User: The target is a STAS domain-containing protein from Bacillaceae.

Target sequence: MGKLYDITLQDEKDTVYVKVSGFIKEEDAKVYLSEFQTMVNTINPSSYKLIVDAREQEPVEKKVMGDIIAVLNLYLRAKFKKLVIVNPNSEILKKQVENCVKEVNFKGTFVGSLEEAYNL

Starting minibinder: NEEEGVLRIFKVFVDAVQRLKRKVKKAAKAGDKKAARRYRKKLRKVKRGFAAFLRQNGPTLRRALRKASQ

Here is the predicted structure of the unmutated complex.
């Protein structure tokens, strides 16, 4: 039942909300990349804030790191009005994401709570 | 840089399509109809996103691919 990720278009808040939960495998990341790109093409991203809620996401295997880098590049290229990541609760994943952020020179804003993300 | 980021995304899409095509063929050859259906569904999703990506990033990607072929 529970999804590993869910992409929600919150038009009333001019926000794309993504929640990622659990252990994302290589194939999941690739399907996610596709679903995100497909969704972004249905809107003008410069009118939306992107919130990626990673609080419940668990660490990934090394082979998934390249897929994460591609996803971060996709987020950056979409040119959202604001690009906000809610930090993982997992310290291991947080380190993995920090390494990917360095590689991409990712310029999104990281916050500690969903409330902060919406208030930006 | 912009071109480098687009190439990384492109390569992930190409890899995804190739891997899923192989998984569909392998499952079909093994008679595993449930796995074949599952992989075909994922392949359709990935192809859709790849087409969407290409529409959004055409000029940048074409430029990046020309440089890579030199």
């Amino acid at each position: 039942m529970g999804k590993l990720y869910d992409i929600t278009l919150q038009d009333e808040k001019d926000t794309v909300y993504v929640k990622v939960s659990g252990f994302i495998k290589e194939e999941d990341a690739k399907v996610y990349l596709s679903e995100f790109q497909t969704m972004v093409n249905t809107i003008n991203p410069s009118s939306y804030k992107l919130i990626v809620d990673a609080r419940e996401q668990e660490p990934v295997e090394k082979k998934v790191m390249g897929d994460i880098i591609a996803v971060l590049n996709l987020y950056l290229r979409a040119k959202f009005k604001k690009l906000v990541i809610v930090n993982p609760n997992s310290e291991i994943l947080k380190k993995q994401v920090e390494n990917c952020v360095k590689e991409v020179n990712f310029k999104g804003t990281f916050v500690g709570s969903l409330e902060e993300a919406y208030n930006l | 840089n912009e071109e480098e980021g687009v190439l990384r995304i492109f390569k992930v899409f190409v890899d995804a399509v190739q891997r899923l095509k192989r998984k569909v063929k392998k499952a079909a050859k093994a008679g595993d109809k449930k796995a074949a259906r599952r992989y075909r569904k994922k392949l359709r999703k990935v192809k859709r996103g790849f087409a969407a990506f290409l529409r959004q990033n055409g000029p940048t990607l074409r430029r990046a691919l020309r440089k890579a072929s030199q």

All structures and binding effects here come from computation, not measurement.

Is p.Leu20Lys + p.Lys42Tyr expected to enhance or reduce affinity?

Advisor: It is expected to reduce it greatly, so the starting design remains the parent. Binder Leu20 rests against target Glu27, and Lys20 turns that into a salt bridge. Tyr42 stays against target Glu27 and Val31 but trades the lysine's salt bridge for a hydrogen bond to the Glu27 backbone. Binder Asp15 and Lys45 also lose their bridges to target Lys30 and Glu35, so the new ion pair probably cannot cover the losses.

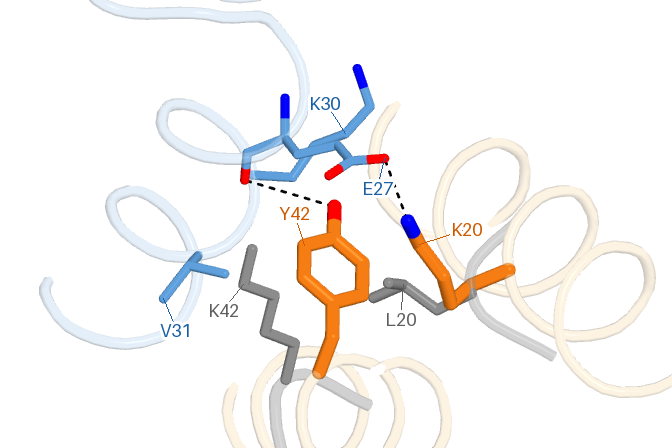
The p.Leu20Lys + p.Lys42Tyr sites near Glu27, Lys30 and Val31, with old side chains gray, new ones orange and target residues blue. Throughout, dashed lines are the polar contacts of just the one model drawn; the discussion ignores those that don't recur across predictions.

User: Is the p.Arg8Glu + p.Lys42Arg candidate a weaker or stronger partner for the target?

Advisor: Much weaker, the predictions suggest. In the parent, Arg8 lies against target Ile69 and pairs with Glu103, while Lys42 pairs with target Glu27. The candidate has no reliable bound arrangement. Glu8 may be repelled by Glu103, though its effect cannot be separated from that of Arg42.

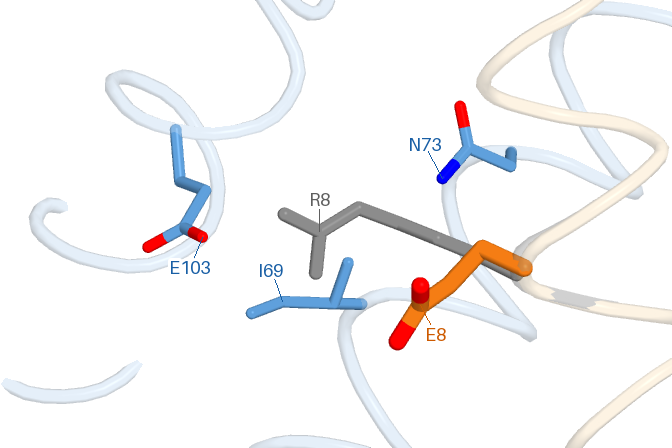
The p.Arg8Glu substitution overlaid on the parent's pose, near target Ile69, Asn73 and Glu103.

User: Is p.Phe53Met + p.Asn57Gln worth pursuing for binding?

Advisor: No, it is predicted to bind far worse. The parent's Phe53 leans on target Gln37, and its Asn57 hydrogen-bonds to target Arg77. Both replacements are more flexible and might hold these partners poorly, but the candidate's placement is too uncertain to tell.

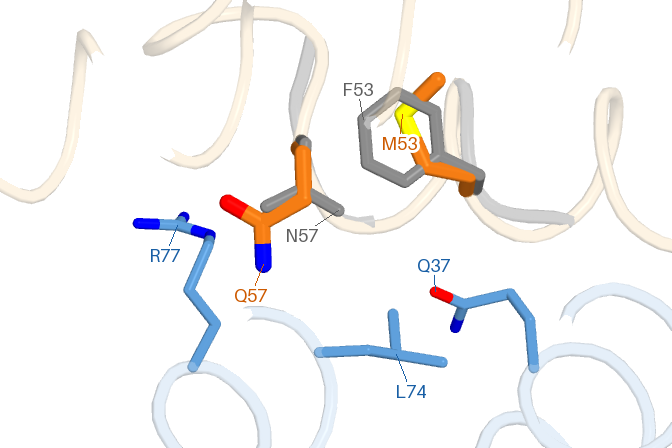
The p.Phe53Met + p.Asn57Gln pair on the parent's pose, with target Gln37, Leu74 and Arg77.

User: Tell me whether p.Glu2Ala + p.Ala52Ile leaves binding better or worse than the parent's.

Advisor: Far worse, by prediction. Binder Glu2 forms a salt bridge with target Arg77, whereas Ala2 finds no lasting partner. Binder Ala52 sits against target Asn41 with a backbone hydrogen bond; Ile52 meets target Thr42 instead, and the binder docks differently. A lost charge pair and added bulk at a close approach could both contribute.

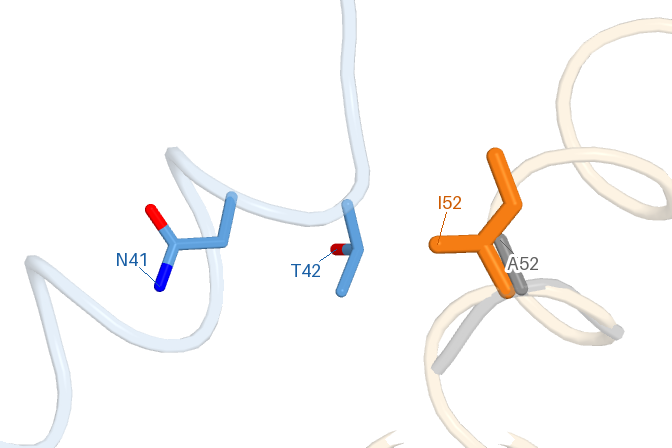
The p.Ala52Ile site beside target Asn41 and Thr42, with the parent overlaid on the candidate's pose.

User: Quick question: does p.Phe13Tyr + p.Ala52Thr make the binder bind better?

Advisor: No, computed binding drops sharply. The parent's Phe13 contacts target Leu33 and Ser34, and its Ala52 touches target Asn41. No dependable pose emerges for the candidate. Each substitution adds size and a hydroxyl, which these spots may not accommodate.

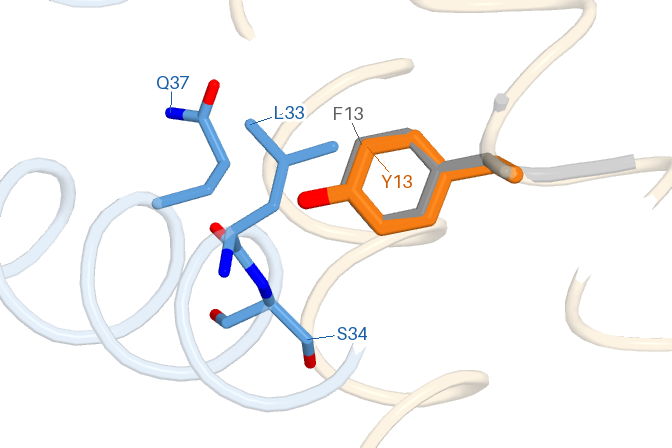
The p.Phe13Tyr substitution on the parent's pose, near target Leu33, Ser34 and Gln37.

User: Assess whether p.Ile9Leu + p.Ala16Val damages binding.

Advisor: It does; predicted binding suffers badly. Binder Ile9 nestles against target Ala70, Asn73 and Leu74, and binder Ala16 against target Lys30. The candidate cannot be placed with confidence. Leucine branches differently from isoleucine and valine is bulkier than alanine, so shape is a plausible problem.

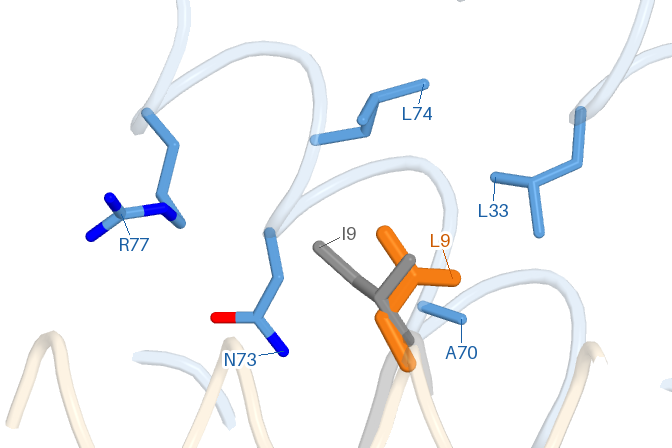
The p.Ile9Leu substitution on the parent's pose, among target Ala70, Asn73 and Leu74.

User: Should p.Ile9Leu + p.Arg48Tyr be affinity-enhancing or affinity-reducing?

Advisor: It is expected to be strongly reducing. This pair alters the same Ile9 contact along with binder Arg48, which lies on target Thr38, and again no clear pose results. Leu9 is common to both candidates, which casts suspicion on it without isolating it.

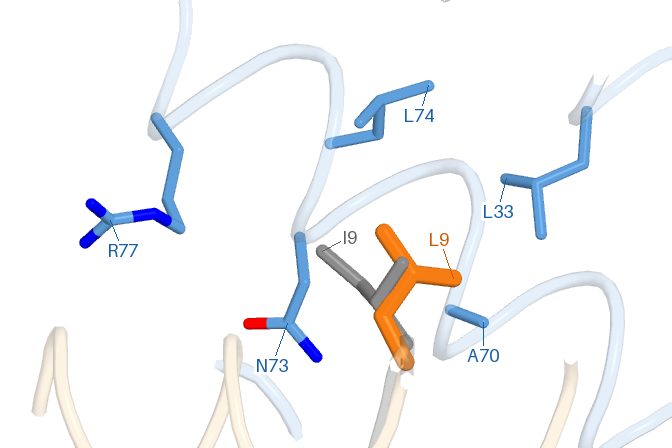
The p.Ile9Leu site of this candidate on the parent's pose, with target Leu33, Ala70, Leu74 and Arg77.

User: Does p.Ala16Gly + p.Arg55Gln give a weaker or stronger partner?

Advisor: A stronger one, as modelled, and it becomes the parent. Gly16 only grazes target Lys30, where alanine makes real contact, and binder position 55 hardly reaches target Asn41 with either side chain. The gains lie elsewhere: binder Val12 meets target Asp67, Arg19 settles against target Glu26, and Lys42 adds a salt bridge to target Asp28. The binder may seat a little differently, but the substituted residues' own contacts do not explain the improvement.

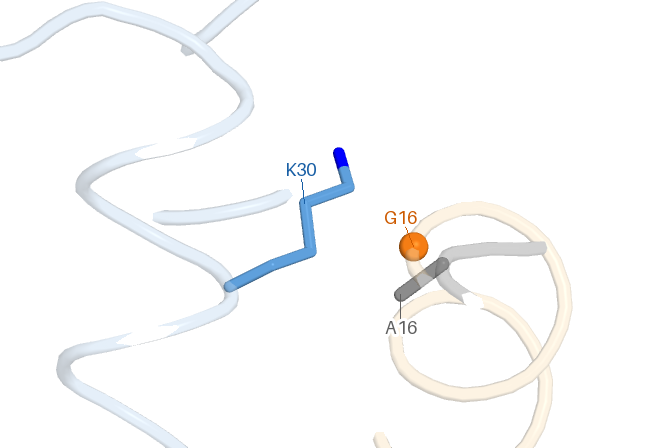
The p.Ala16Gly site beside target Lys30.

User: For binding, is p.Gly5Ala + p.Phe13Met worth pursuing?

Advisor: Yes, it is predicted to bind better, and both substitutions carry forward. Ala5 puts a methyl group against target Asn73, which glycine scarcely reaches, and alanine generally favors a helix. Met13 keeps the contact with target Leu33 and exchanges Ser34 for Gln37, perhaps because a flexible nonpolar chain fits better than a ring. Nearby contacts shift too: binder Arg48 gains target Thr38, while Lys42 loses its bridge to target Asp28.

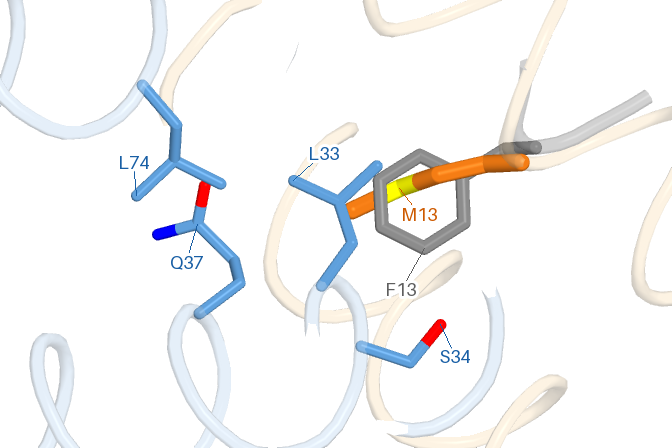
The p.Phe13Met site among target Leu33, Ser34, Gln37 and Leu74.

User: Does p.Ile9Asn + p.Lys42Arg leave binding better or worse than the new parent's?

Advisor: Much worse, in the predictions, with no trustworthy pose. Binder Ile9 covers target Ala70, Asn73 and Leu74, a largely nonpolar patch that polar asparagine probably suits poorly. Arg42 may also contribute, since it replaces the lysine that pairs with target Glu27.

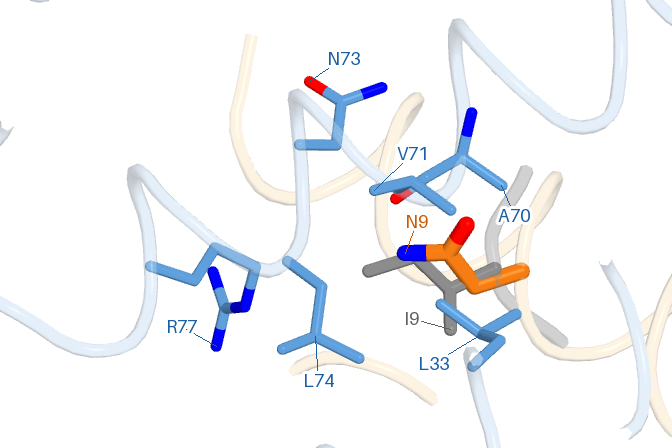
The p.Ile9Asn substitution on the parent's pose, near target Ala70, Val71, Asn73 and Leu74.

User: Does p.Val12Phe + p.Phe50Leu improve binding?

Advisor: No, modelled binding falls steeply. Phe12 keeps valine's contacts with target Leu33, Asp67 and Ala70 and adds Lys30, while Leu50 gives up a faint touch on target Ser34. Binder Met13 loses target Gln37, and Arg19 loses target Lys30. The larger ring may push its neighbors away, or Leu50 may unsettle the binder itself.

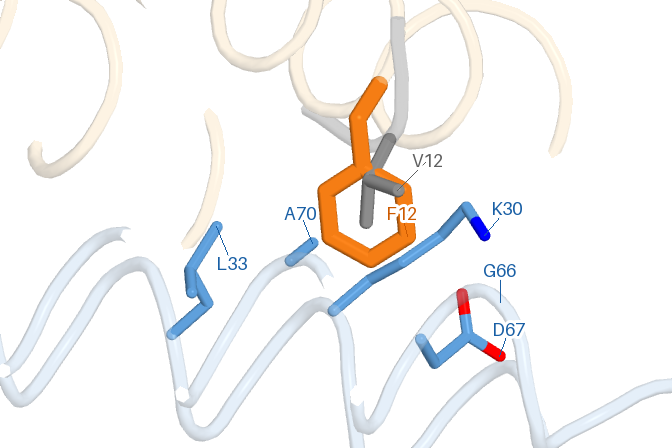
The p.Val12Phe site among target Lys30, Leu33, Asp67 and Ala70.

User: Assess whether p.Arg19Met + p.Phe50Tyr harms binding.

Advisor: It doesn't; predicted binding improves, and this candidate is the next parent. Binder Arg19 pairs with target Glu26 and touches Lys30. Met19 gives up that salt bridge but lies along Glu26, Glu27 and Lys30, whose carbon stems may suit an uncharged chain. Binder position 50 just brushes target Ser34 before and after. The gain comes even though binder Asp15 loses its bridge to target Lys30.

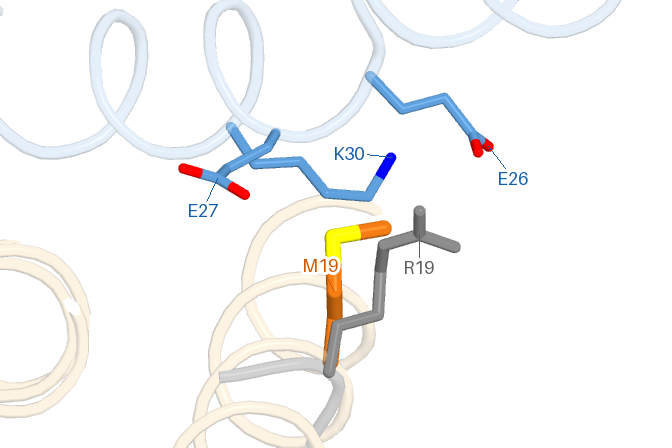
The p.Arg19Met site beside target Glu26, Glu27 and Lys30.

User: Is p.Val12Leu + p.Lys42Arg expected to raise or lower affinity?

Advisor: It is expected to lower it. The parent's Val12 now touches target Lys30, Leu33, Asp67 and Ala70, and Leu12 retains only the last two. Arg42 keeps target Glu27 and Val31 and adds a salt bridge to Asp28, yet that is not enough. Together with the Phe12 result, this suggests that compact valine fits best.

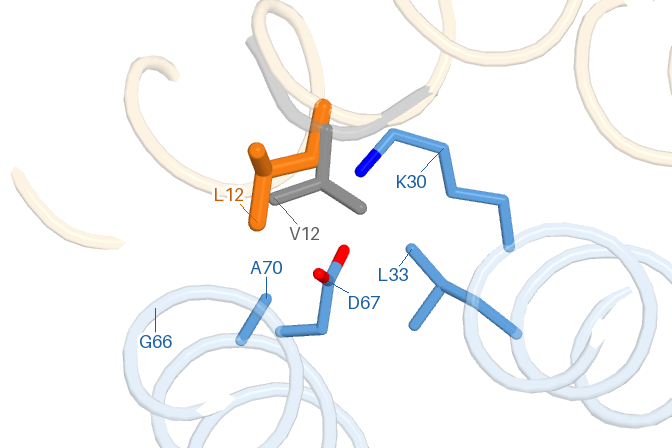
The p.Val12Leu site among target Lys30, Leu33, Asp67 and Ala70.

User: Is p.Arg8Ser + p.Ala52Ser a weaker or stronger partner?

Advisor: Apparently neither; predicted binding is about level, so the parent stays. Ser8 gives up target Ile69 and the Glu103 salt bridge but hydrogen-bonds to Asn73. Ser52 trades a backbone hydrogen bond with target Asn41 for a hydrogen bond to Gln37, and binder Gln56 gains bonds to both. The new polar contacts may offset the lost ones.

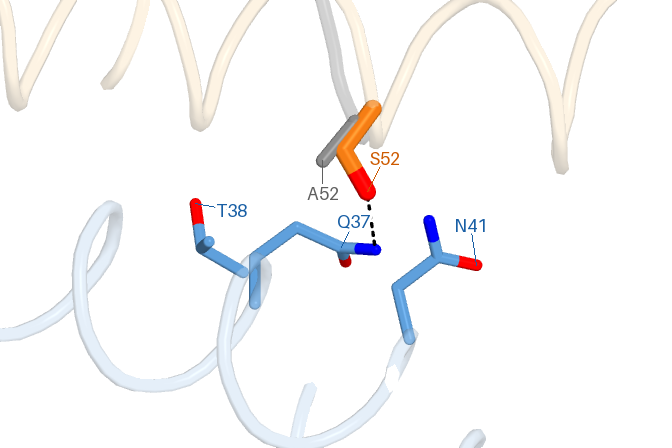
The p.Ala52Ser site near target Gln37, Thr38 and Asn41.

User: Is p.Val6Trp + p.Asp15Tyr worth taking further for binding?

Advisor: No, it is predicted to bind much worse. Binder Val6 rests on target Arg77, and Asp15 now only skims target Lys30. The candidate has no well-defined placement, so crowding by one or both aromatic rings is only a guess.

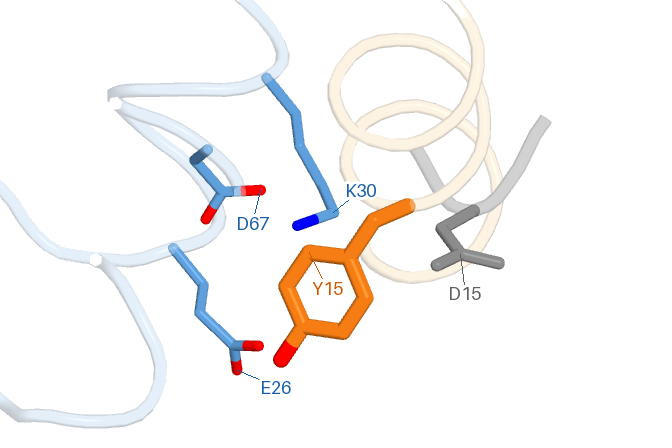
The p.Asp15Tyr substitution on the parent's pose, near target Glu26, Lys30 and Asp67.

User: Tell me whether p.Arg8Gln + p.Tyr50Phe binds better or worse than the parent.

Advisor: Neither; computed binding is about equal, and the parent is kept. Gln8 loses the bridge to target Glu103 but stays on Ile69 and hydrogen-bonds to Asn73 and the backbone of Gly66 and Ala70. As with serine, neutral polar contacts seem able to replace the charge pair. Phe50 remains marginal at target Ser34, hinting that Met19 matters more than Tyr50 in the earlier gain.

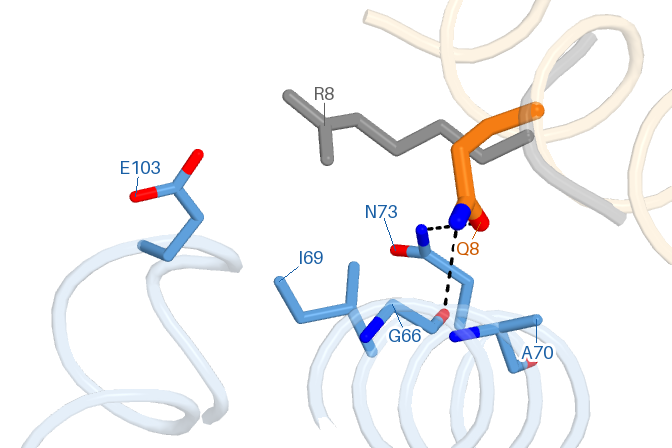
The p.Arg8Gln site among target Gly66, Ile69, Ala70, Asn73 and Glu103.

User: Quickly, does p.Met13Tyr + p.Lys42Leu make binding better?

Advisor: No, predicted binding goes down. Tyr13 keeps target Gln37 and hydrogen-bonds to Thr38 and Asn41, but leaves Leu33. Leu42 abandons target Val31 and the Glu27 salt bridge, touching Glu35 instead. Binder Glu2 also loses its bridge to target Arg77. The added hydrogen bonds seem a poor exchange for these contacts.

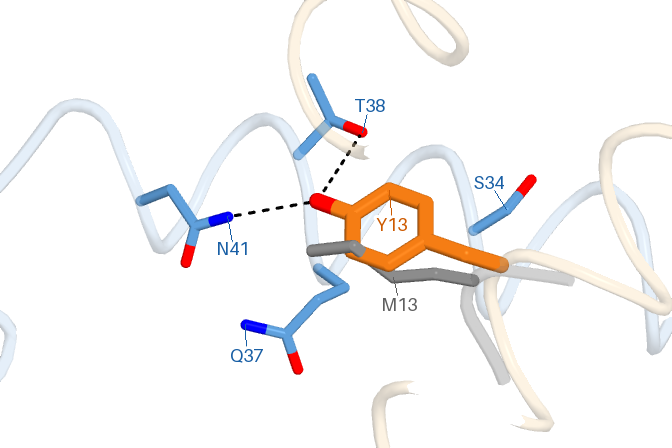
The p.Met13Tyr site near target Ser34, Gln37, Thr38 and Asn41, with the parent overlaid on the candidate's pose.

User: Assess whether p.Gly16Ala + p.Asn57Asp hurts binding.

Advisor: It doesn't; modelled binding holds steady, and the parent stands. Ala16 restores contact with target Lys30 as binder Val12 loses it. Asp57 converts a hydrogen bond with target Arg77 into a salt bridge. Unless the two effects cancel, Gly16 is not essential and the extra charge buys little.

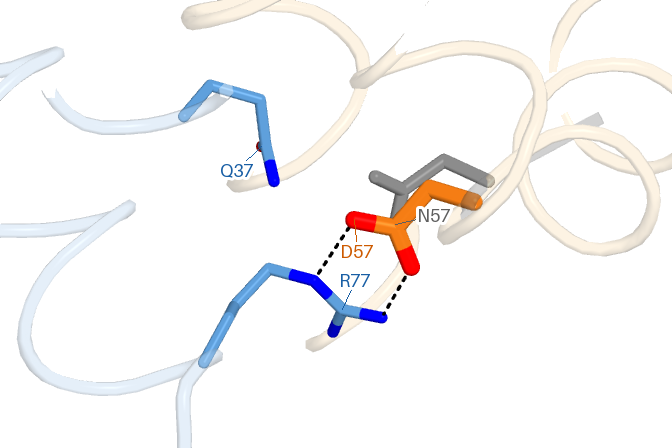
The p.Asn57Asp site beside target Gln37 and Arg77.

User: Is p.Asp15Leu + p.Lys42Leu expected to be affinity-enhancing or affinity-reducing?

Advisor: It is expected to be reducing, so neither substitution is kept. Leu15, like aspartate, hardly reaches target Lys30. Leu42 holds target Val31 but cannot form lysine's salt bridge with Glu27. Binder Arg38 picks up that partner, evidently without making up the difference. Losing Lys42 is the likelier cause, though it is not changed alone.

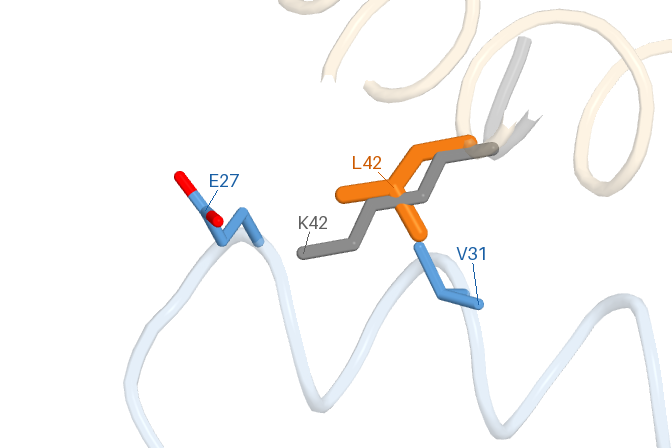
The p.Lys42Leu site beside target Glu27 and Val31.

User: Which design is best overall, and what does this target want from a binder?

Advisor: The best carries p.Gly5Ala + p.Phe13Met + p.Ala16Gly + p.Arg19Met + p.Phe50Tyr + p.Arg55Gln. It has a confidently modelled interface and is predicted to bind far better than the starting design.

Its sequence: NEEEAVLRIFKVMVDGVQMLKRKVKKAAKAGDKKAARRYRKKLRKVKRGYAAFLQQNGPTLRRALRKASQ

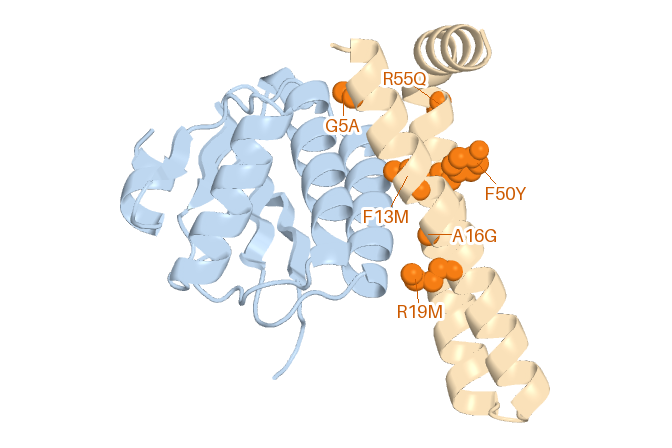
The final complex, with the target pale blue, the binder pale orange and side chains that differ from the start as orange spheres.

The predictions favor modest nonpolar side chains along the binder's first helix: Ala5 against target Asn73, Ile9 on Ala70 and Leu74, Val12 between Leu33 and Ala70, Met13 on Leu33 and Gln37, and Met19 along Glu26, Glu27 and Lys30. Around these, they favor keeping binder Lys42 paired with target Glu27, and binder Glu2 and Val6 at target Arg77. On the second helix, Phe53 and a small residue at 52 sit against target Gln37.

There appears to be room for arginine, serine or glutamine at binder position 8, glycine or alanine at 16, phenylalanine or tyrosine at 50, and asparagine or aspartate at 57. Because all substitutions come in pairs, these single-position preferences are inferences. The predictions argue against replacing Ile9 or Lys42, enlarging Val12, and using glutamate at 8, tyrosine at 13 or a branched side chain at 52. Overall, they favor close fit over extra bulk or additional salt bridges.